A tryptophan on a helical face of the target, with a tyrosine and a second tryptophan close by, marked the site addressed here. The target was a GIY-YIG domain-containing protein from Candidatus Thermoplasmatota, possibly represented by a single domain, and the binder was a nanobody. All structures, and every judgment of whether a change helped, hurt or preserved binding, were computed rather than measured.

Target sequence: MVYNVYVIELDKEVLSSKKFREKNPHMDNRKACYYVGQTTHDPSTRFKQHKMGYKSNRFAKKYGLRLVPQIFTRFNPIAKRKQAEYIEWWIAEKLREKGHGVWSN

Starting nanobody: EVQLQASGGGFVQPGGSLRLSCAASGYTKLLRNMGWFRQAPGKEREFVSAIVDFDEVTTYYADSVKGRFTISRDNSKNTVYLQMNSLRAEDTATYYCAPVLLLSDGRFGGFYAYWGQGTQVTVSS

Predicted complex (target, then binder):
């Protein structure tokens, strides 16, 4: 079984959510917002699942605009769940370090 | 808020030994995949050693320190160590610890947002 990480750009309207803002208290409001996740599916399939509401994250469903392959493609495929969880965290924290708003589970 | 604090540096003669410690406050999962980096004045930060745990624990060393330095982890204390033996003048630097990721080009990237003050190691006659 292989794992894939992925990044979805979120519509800046996501900043209307108090929960999103609370998780990103230090973000630069001028920068893009992202959802970071992992899946056993290919990223395109997982993005479609979010958009149609299947086991979806509400921010990815409501505000998801597009995948951002240039951020994540080089990490895939990933052989181990623990490695995928670590890389998911790594990507989210690198994006936050650059000032972006990020949601991840 | 997560902070990584390196400690255990000092002044030592060539051939001497030091043991560095890296303790995390906050998020302890970071200690699974940790590395040591060092920076001498006027030089760029360089990789020293890493310990990585996804299935089994694997250790990595820069060529300049192989056979002299040993990285280890004590999960009960949430601490990563760097045992430095046979120290040389060229090991003089500020040492930092950070979470790491092995990149596709074979190099280790460090995540420096949690990078603390570091600990000074000075090797001099």
């Amino acid at each position: 079984m292989v794992y894939n990480v992925y990044v979805i750009e979120l519509d800046k309207e996501v900043l209307s959510s108090k929960k999103f803002r609370e998780k990103n208290p230090h973000m630069d409001n001028r920068k893009a917002c992202y959802y970071v996740g992992q899946t056993t599916h290919d990223p395109s399939t997982r993005f479609k699942q979010h958009k149609m509401g299947y086991k979806s994250n509400r921010f990815a469903k409501k505000y998801g605009l597009r995948l951002v392959p240039q951020i994540f493609t080089r990490f895939n495929p990933i052989a181990k769940r623990k490695q995928a969880e670590y890389i998911e965290w790594w990507i989210a924290e690198k994006l936050r370090e650059k000032g972006h708003g990020v949601w991840s589970n | 808020e997560v902070q990584l604090q390196a400690s255990g540096g000092g002044f030592v003669q060539p051939g001497g030994s030091l043991r560095l410690s890296c303790a995390a406050s906050g998020y302890t999962k970071l200690l699974r995949n940790m590395g040591w980096f060092r920076q001498a004045p006027g030089k760029e930060r360089e990789f020293v050693s890493a310990i990585v745990d996804f299935d089994e624990v694997t250790t990595y060393y820069a060529d300049s320190v192989k056979g002299r330095f040993t990285i280890s982890r004590d999960n009960s204390k949430n601490t990563v160590y760097l045992q430095m033996n046979s120290l040389r003048a060229e090991d003089t630097a500020t040492y930092y610890c950070a979470p790491v990721l092995l990149l596709s080009d074979g190099r280790f990237g460090g995540f420096y947002a949690y990078w603390g003050q570091g600990t000074q190691v000075t090797v001099s006659s």

Residues were numbered sequentially along each chain, without an antibody scheme. The target's Tyr86, Trp89 and Trp90 lay between Lys80 and Lys82 at one end of the site and Glu93, Lys94 and Glu97 at the other. Each candidate was built on and compared with the best design so far, called the working design.

The first candidate, G109A, changed a CDR3 glycine that grazed target Trp90. Binding with G109A was predicted to hold, and the working design was kept. Alanine still only brushed the ring, while binder Gly110 lost its backbone hydrogen bond to target Lys94.

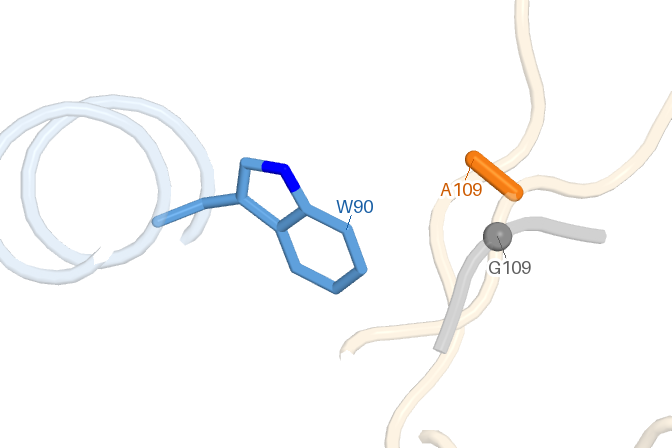
G109A beside Trp90, with the old side chain gray, the new one orange and target residues blue. In every panel, a dashed line is a polar contact in that particular model; the description keeps to bonds found in a majority of the models.

N33L replaced a CDR1 asparagine that lay against target Tyr86 and made a backbone hydrogen bond to it. With this change, the binder was expected to bind worse. No reliable pose emerged; leucine may have been too bulky beside the ring.

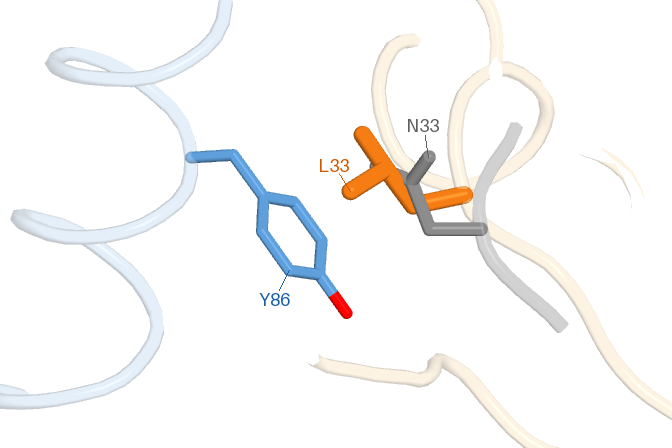
N33L with target Tyr86.

L101N altered the CDR3 leucine nestled among target Phe75, Tyr86, Ile87 and Trp90. The predicted call was sharply reduced binding. The complex could not be modelled with confidence, plausibly because a polar amide suited this hydrophobic pocket poorly.

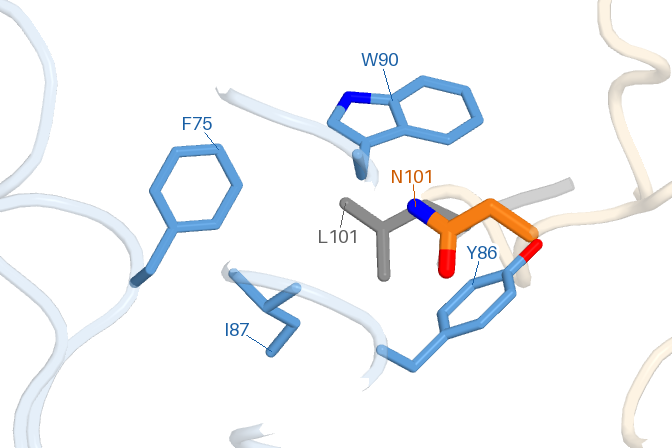
L101N among target Phe75, Tyr86, Ile87 and Trp90.

D55T+L101F+Y112F changed that leucine, a CDR2 aspartate salt-bridged to target Lys80, and a CDR3 tyrosine skimming target Lys94 and Glu97. Predicted binding worsened greatly, and the pose was uncertain. Lost charge pairing or an overfilled pocket could each have contributed.

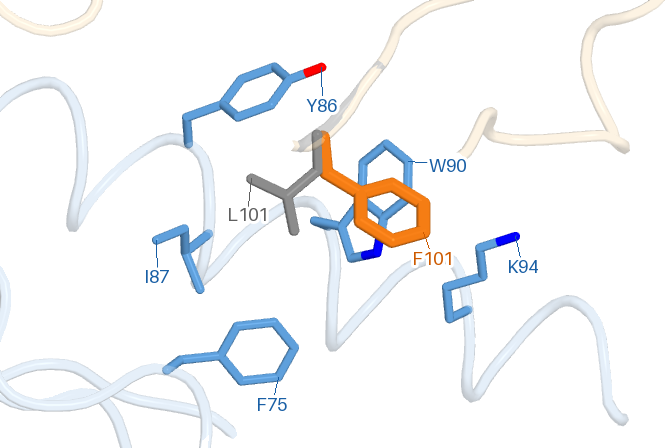
L101F laid onto the earlier pose, with target Phe75, Tyr86, Ile87, Trp90 and Lys94.

F54S+D55Q+P99V altered the same aspartate, the CDR2 phenylalanine resting on target Lys82, Gln83 and Tyr86, and the CDR3 proline against target Trp89. The binder was then expected to bind far worse and had no dependable placement. Aromatic surface, negative charge and backbone rigidity were surrendered together, so their effects could not be separated.

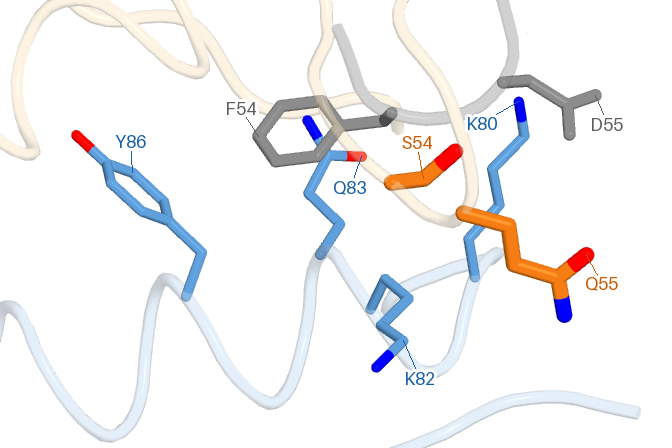
F54S+D55Q near target Lys80, Lys82, Gln83 and Tyr86.

L101R+G110V+F111W changed the pocket leucine, the glycine bonded to target Lys94, and a phenylalanine spanning target Trp89, Trp90, Glu93, Lys94 and Glu97. The prediction was a large loss of binding, without a trustworthy pose. Burying arginine was probably costly, though either other enlargement could have crowded CDR3.

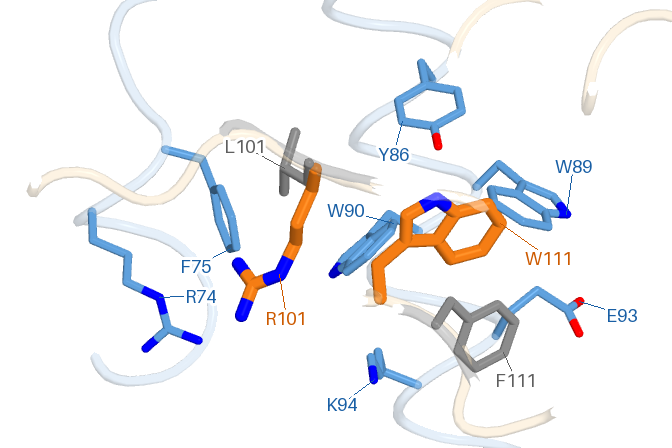
L101R+F111W laid onto the earlier pose, with target residues including Phe75, Tyr86, Trp89 and Trp90.

R32L removed a CDR1 positive charge lying near target Lys82. Computed binding stayed about the same, and the change was not adopted. Leucine found no steady contact, binder Phe54 slipped off target Lys82 and Tyr86, and binder Ala113 stopped packing against target Glu97. These losses may have offset any relief from repulsion.

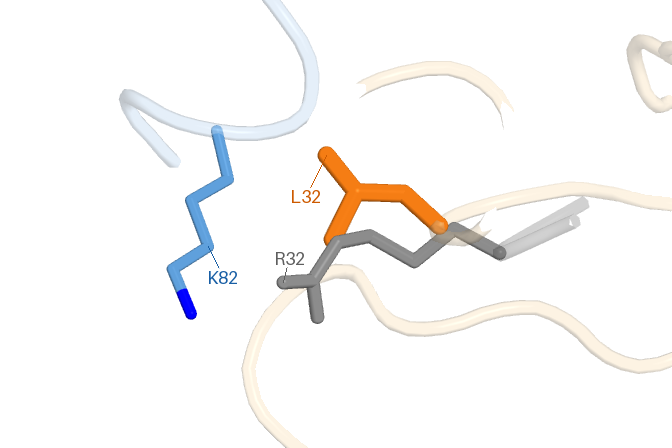
R32L near target Lys82.

F54W+P99L+G110Y enlarged binder residues that met target Lys82, Gln83 and Tyr86 (Phe54), Trp89 (Pro99) and Lys94 (Gly110). With these changes, weaker binding was expected. The pose was unresolved, perhaps because the interface lacked room for the added bulk.

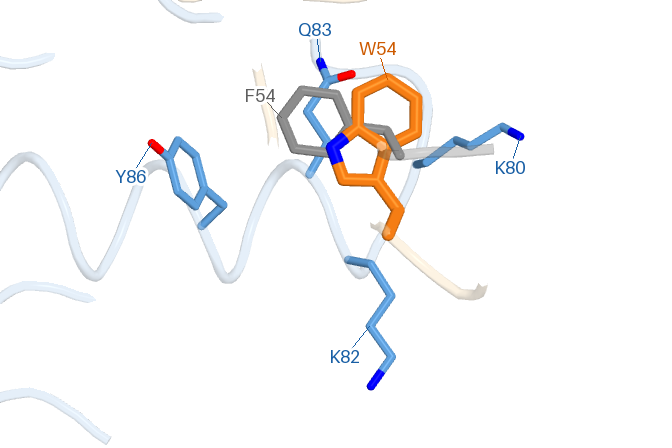
F54W with target Lys80, Lys82, Gln83 and Tyr86.

D55R+F111W+A113Y changed the aspartate paired with target Lys80, the phenylalanine across both target tryptophans, and a CDR3 alanine touching and backbone-bonded to target Glu97. The predicted call was much weaker binding, with no credible pose. Arginine may have repelled the lysine, and the larger rings may not have fitted.

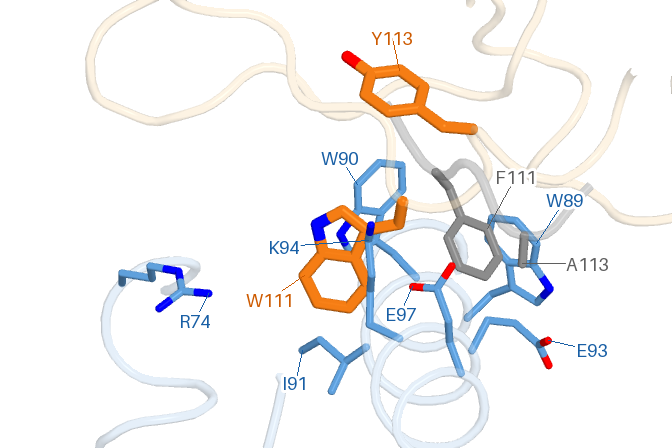
F111W+A113Y laid onto the earlier pose, with target residues including Trp89, Trp90, Lys94 and Glu97.

P99L+V100L+G109V altered the proline on target Trp89, a valine whose backbone bonded to target Tyr86, and the glycine near target Trp90. Binding was predicted to fall steeply. No firm pose remained, possibly because CDR3 had changed shape.

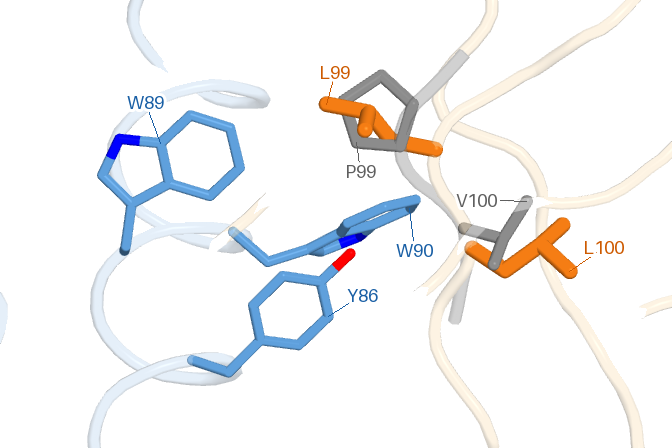
P99L+V100L beside target Tyr86, Trp89 and Trp90.

D55N replaced only the aspartate salt-bridged to target Lys80. The resulting binder was expected to bind less well, and its placement was uncertain. Since asparagine nearly matches aspartate in shape, the missing negative charge was the likely cause.

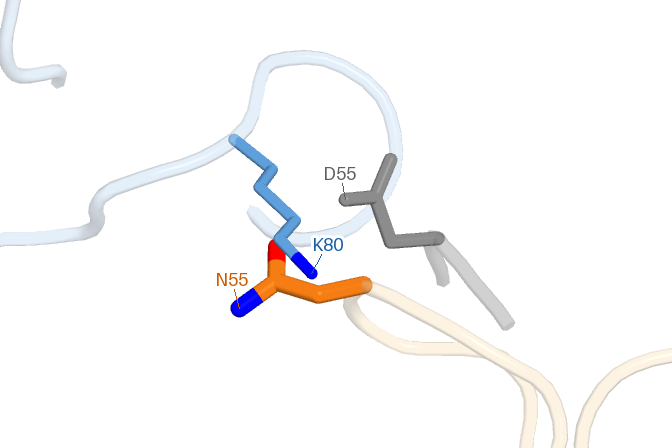
D55N laid onto the earlier pose, with target Lys80.

Y27F+V100L+L101I changed a CDR1 tyrosine on target Trp89, the valine bonded to target Tyr86, and the pocket leucine. The prediction was greatly reduced binding, with no convincing pose. These were all conservative changes, suggesting that exact shape mattered somewhere among them.

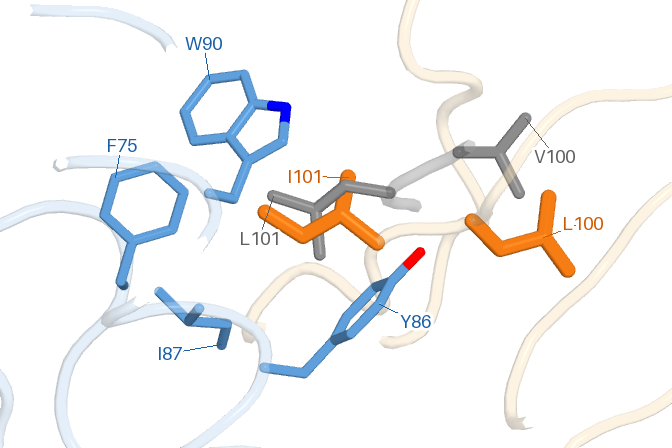
L101I+V100L with target Phe75, Tyr86, Ile87 and Trp90.

L30P+F111L+A113S altered a CDR1 leucine on target Trp89, the phenylalanine reaching from Trp89 to Glu97, and the alanine at target Glu97. Predicted binding improved, and this became the working design. Pro30 made no steady contact, Leu111 kept the phenylalanine's partners except Glu97, and Ser113 kept the alanine's contacts. Binder Tyr112 gained a backbone hydrogen bond to target Glu97. The smaller leucine may have let CDR3 settle, but no change was isolated.

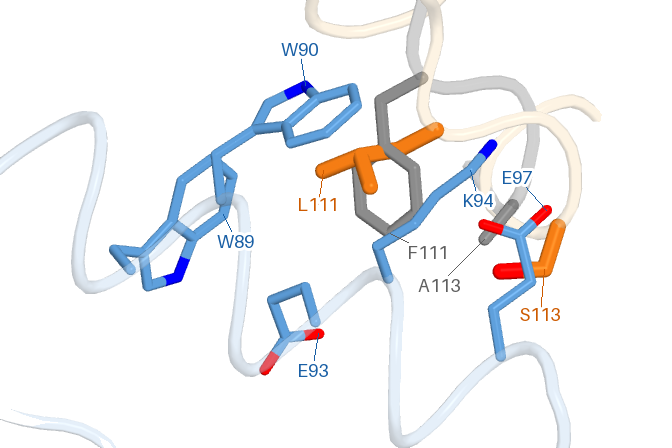
F111L+A113S with target Trp89, Trp90, Glu93, Lys94 and Glu97.

L103R+G110A+Y112S changed a CDR3 leucine without steady target contact and the residues backbone-bonded to target Lys94 and Glu97. The binder was then expected to bind much worse, and no secure pose was found. The loop may have needed glycine's flexibility at 110, although the other changes could not be excluded.

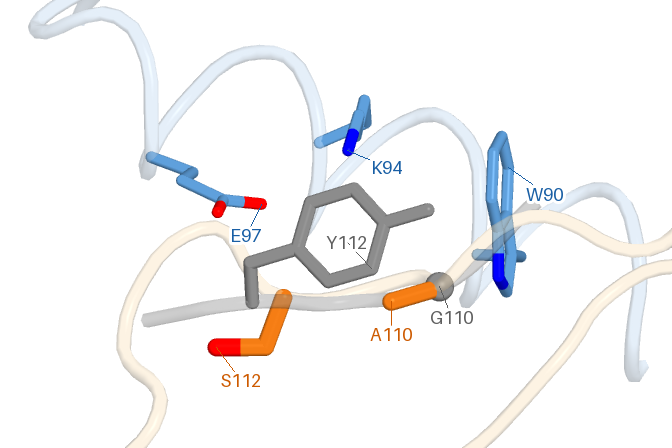
G110A+Y112S laid onto the earlier pose, with target Trp90, Lys94 and Glu97.

N33A+M34L+G109E altered the asparagine, which now only packed against target Tyr86, a neighboring methionine without steady target contact, and the glycine grazing target Trp90. The predicted call was enhanced binding, and all three were carried forward. Ala33 restored the backbone hydrogen bond to Tyr86, Leu34 stayed off the target, and binder Arg32 came against target Lys82. Glu109 lay along target Trp90 and Lys94 and formed a salt bridge with the lysine, a plausible but unisolated source of the gain.

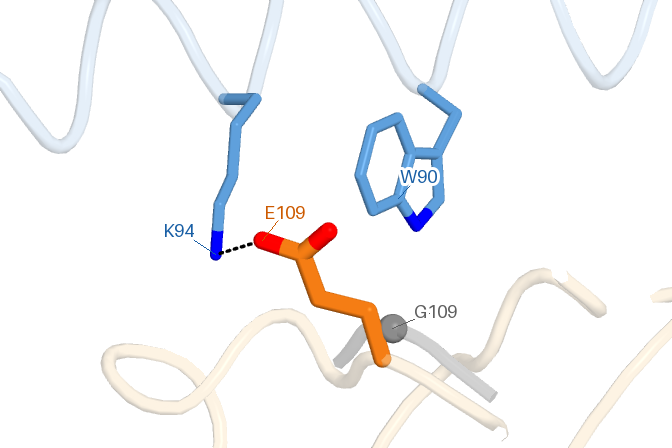
G109E with target Trp90 and Lys94.

A33Y+E109K+S113N changed the binder residues now engaging target Tyr86, Lys94 and Glu97, respectively. Binding was predicted to worsen sharply, and the pose became unreliable. Likely contributors were lysine facing lysine and, as with N33L, excess bulk at 33.

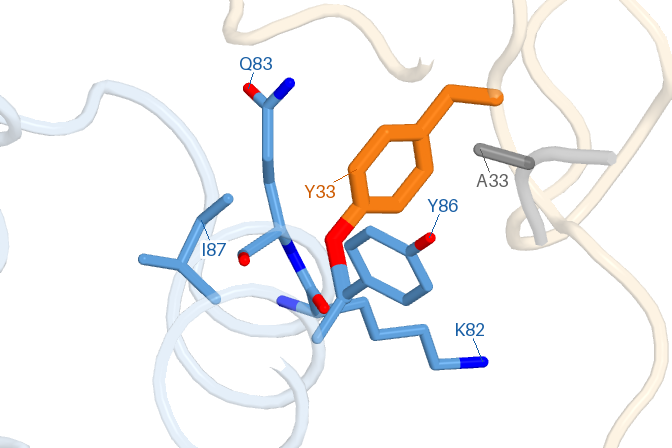
A33Y near target Lys82, Gln83, Tyr86 and Ile87.

Y112S replaced only the tyrosine whose backbone bonded to target Glu97. With it, the binder was expected to bind better, and the change was adopted. Serine preserved the bond, and binder Pro30 came to rest on target Trp89. The ring was apparently dispensable, though the contacts did not clearly explain the gain. The earlier loss with L103R+G110A+Y112S therefore probably arose from the accompanying changes or the different background.

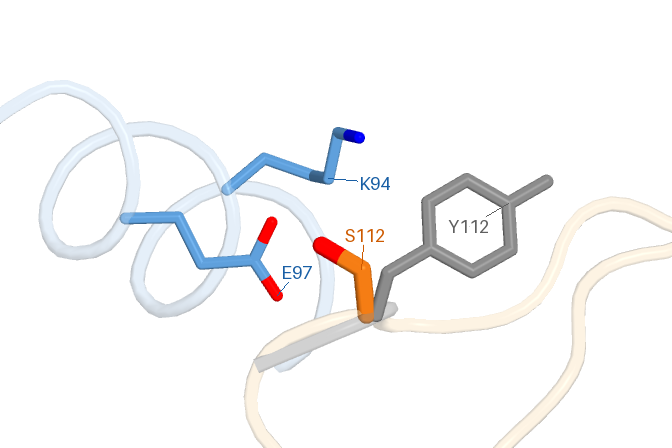
Y112S with target Lys94 and Glu97.

V100W enlarged the valine backbone-bonded to target Tyr86. The prediction was a large drop in binding. The bond survived, but binder Pro30 lost contact with target Trp89. The bulky indole may have disturbed the packing between loops, although the contacts accounted poorly for so large an effect.

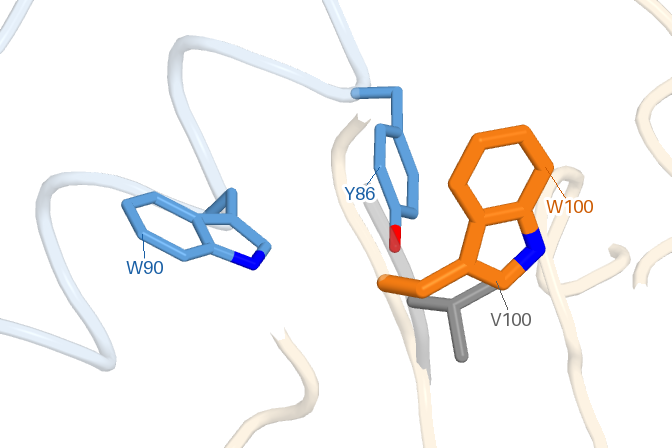
V100W beside target Tyr86 and Trp90.

The best design overall carried L30P+N33A+M34L+G109E+F111L+Y112S+A113S. It was predicted to bind far better than the start, with a confidently modelled interface.

Final nanobody: EVQLQASGGGFVQPGGSLRLSCAASGYTKPLRALGWFRQAPGKEREFVSAIVDFDEVTTYYADSVKGRFTISRDNSKNTVYLQMNSLRAEDTATYYCAPVLLLSDGRFEGLSSYWGQGTQVTVSS

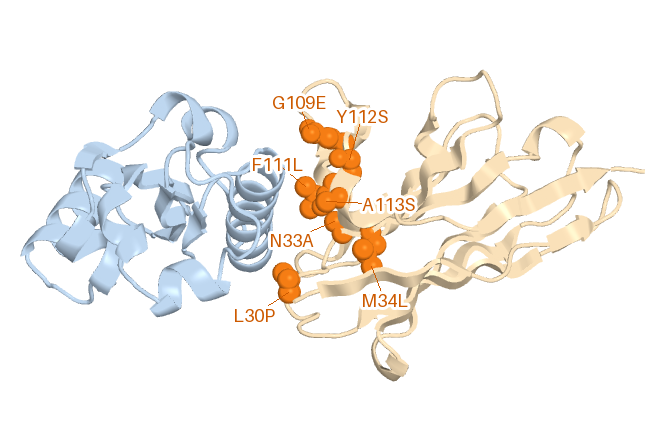
The whole final complex, with the target pale blue, the binder pale orange and side chains differing from the start as orange spheres.

The predictions favored a closely fitted hydrophobic center. Binder Leu101 filled the pocket of target Phe75, Tyr86, Ile87 and Trp90, and every candidate replacing it fared far worse. Binder Pro30, Leu31, Pro99, Leu111 and Tyr114 covered target Trp89, with Tyr114 also hydrogen-bonded to Glu93. Target Tyr86 was met by binder Phe54 and the backbones of Ala33 and Val100, where compact side chains were preferred.

At the edges, the predictions favored acids facing the target's lysines: in the final model, binder Asp55 paired with Lys82, Glu56 with Lys80, and Glu109 with Lys94. Small serines at binder 112 and 113 suited target Glu97, bonding to it through their backbones. The predictions argued against a polar residue at 101, loss of the charge at 55, and bulk at 33 or 100. On weaker evidence from combined changes, they also discouraged replacing Gly110, tryptophan at 111, and positive charges at 55 or 109.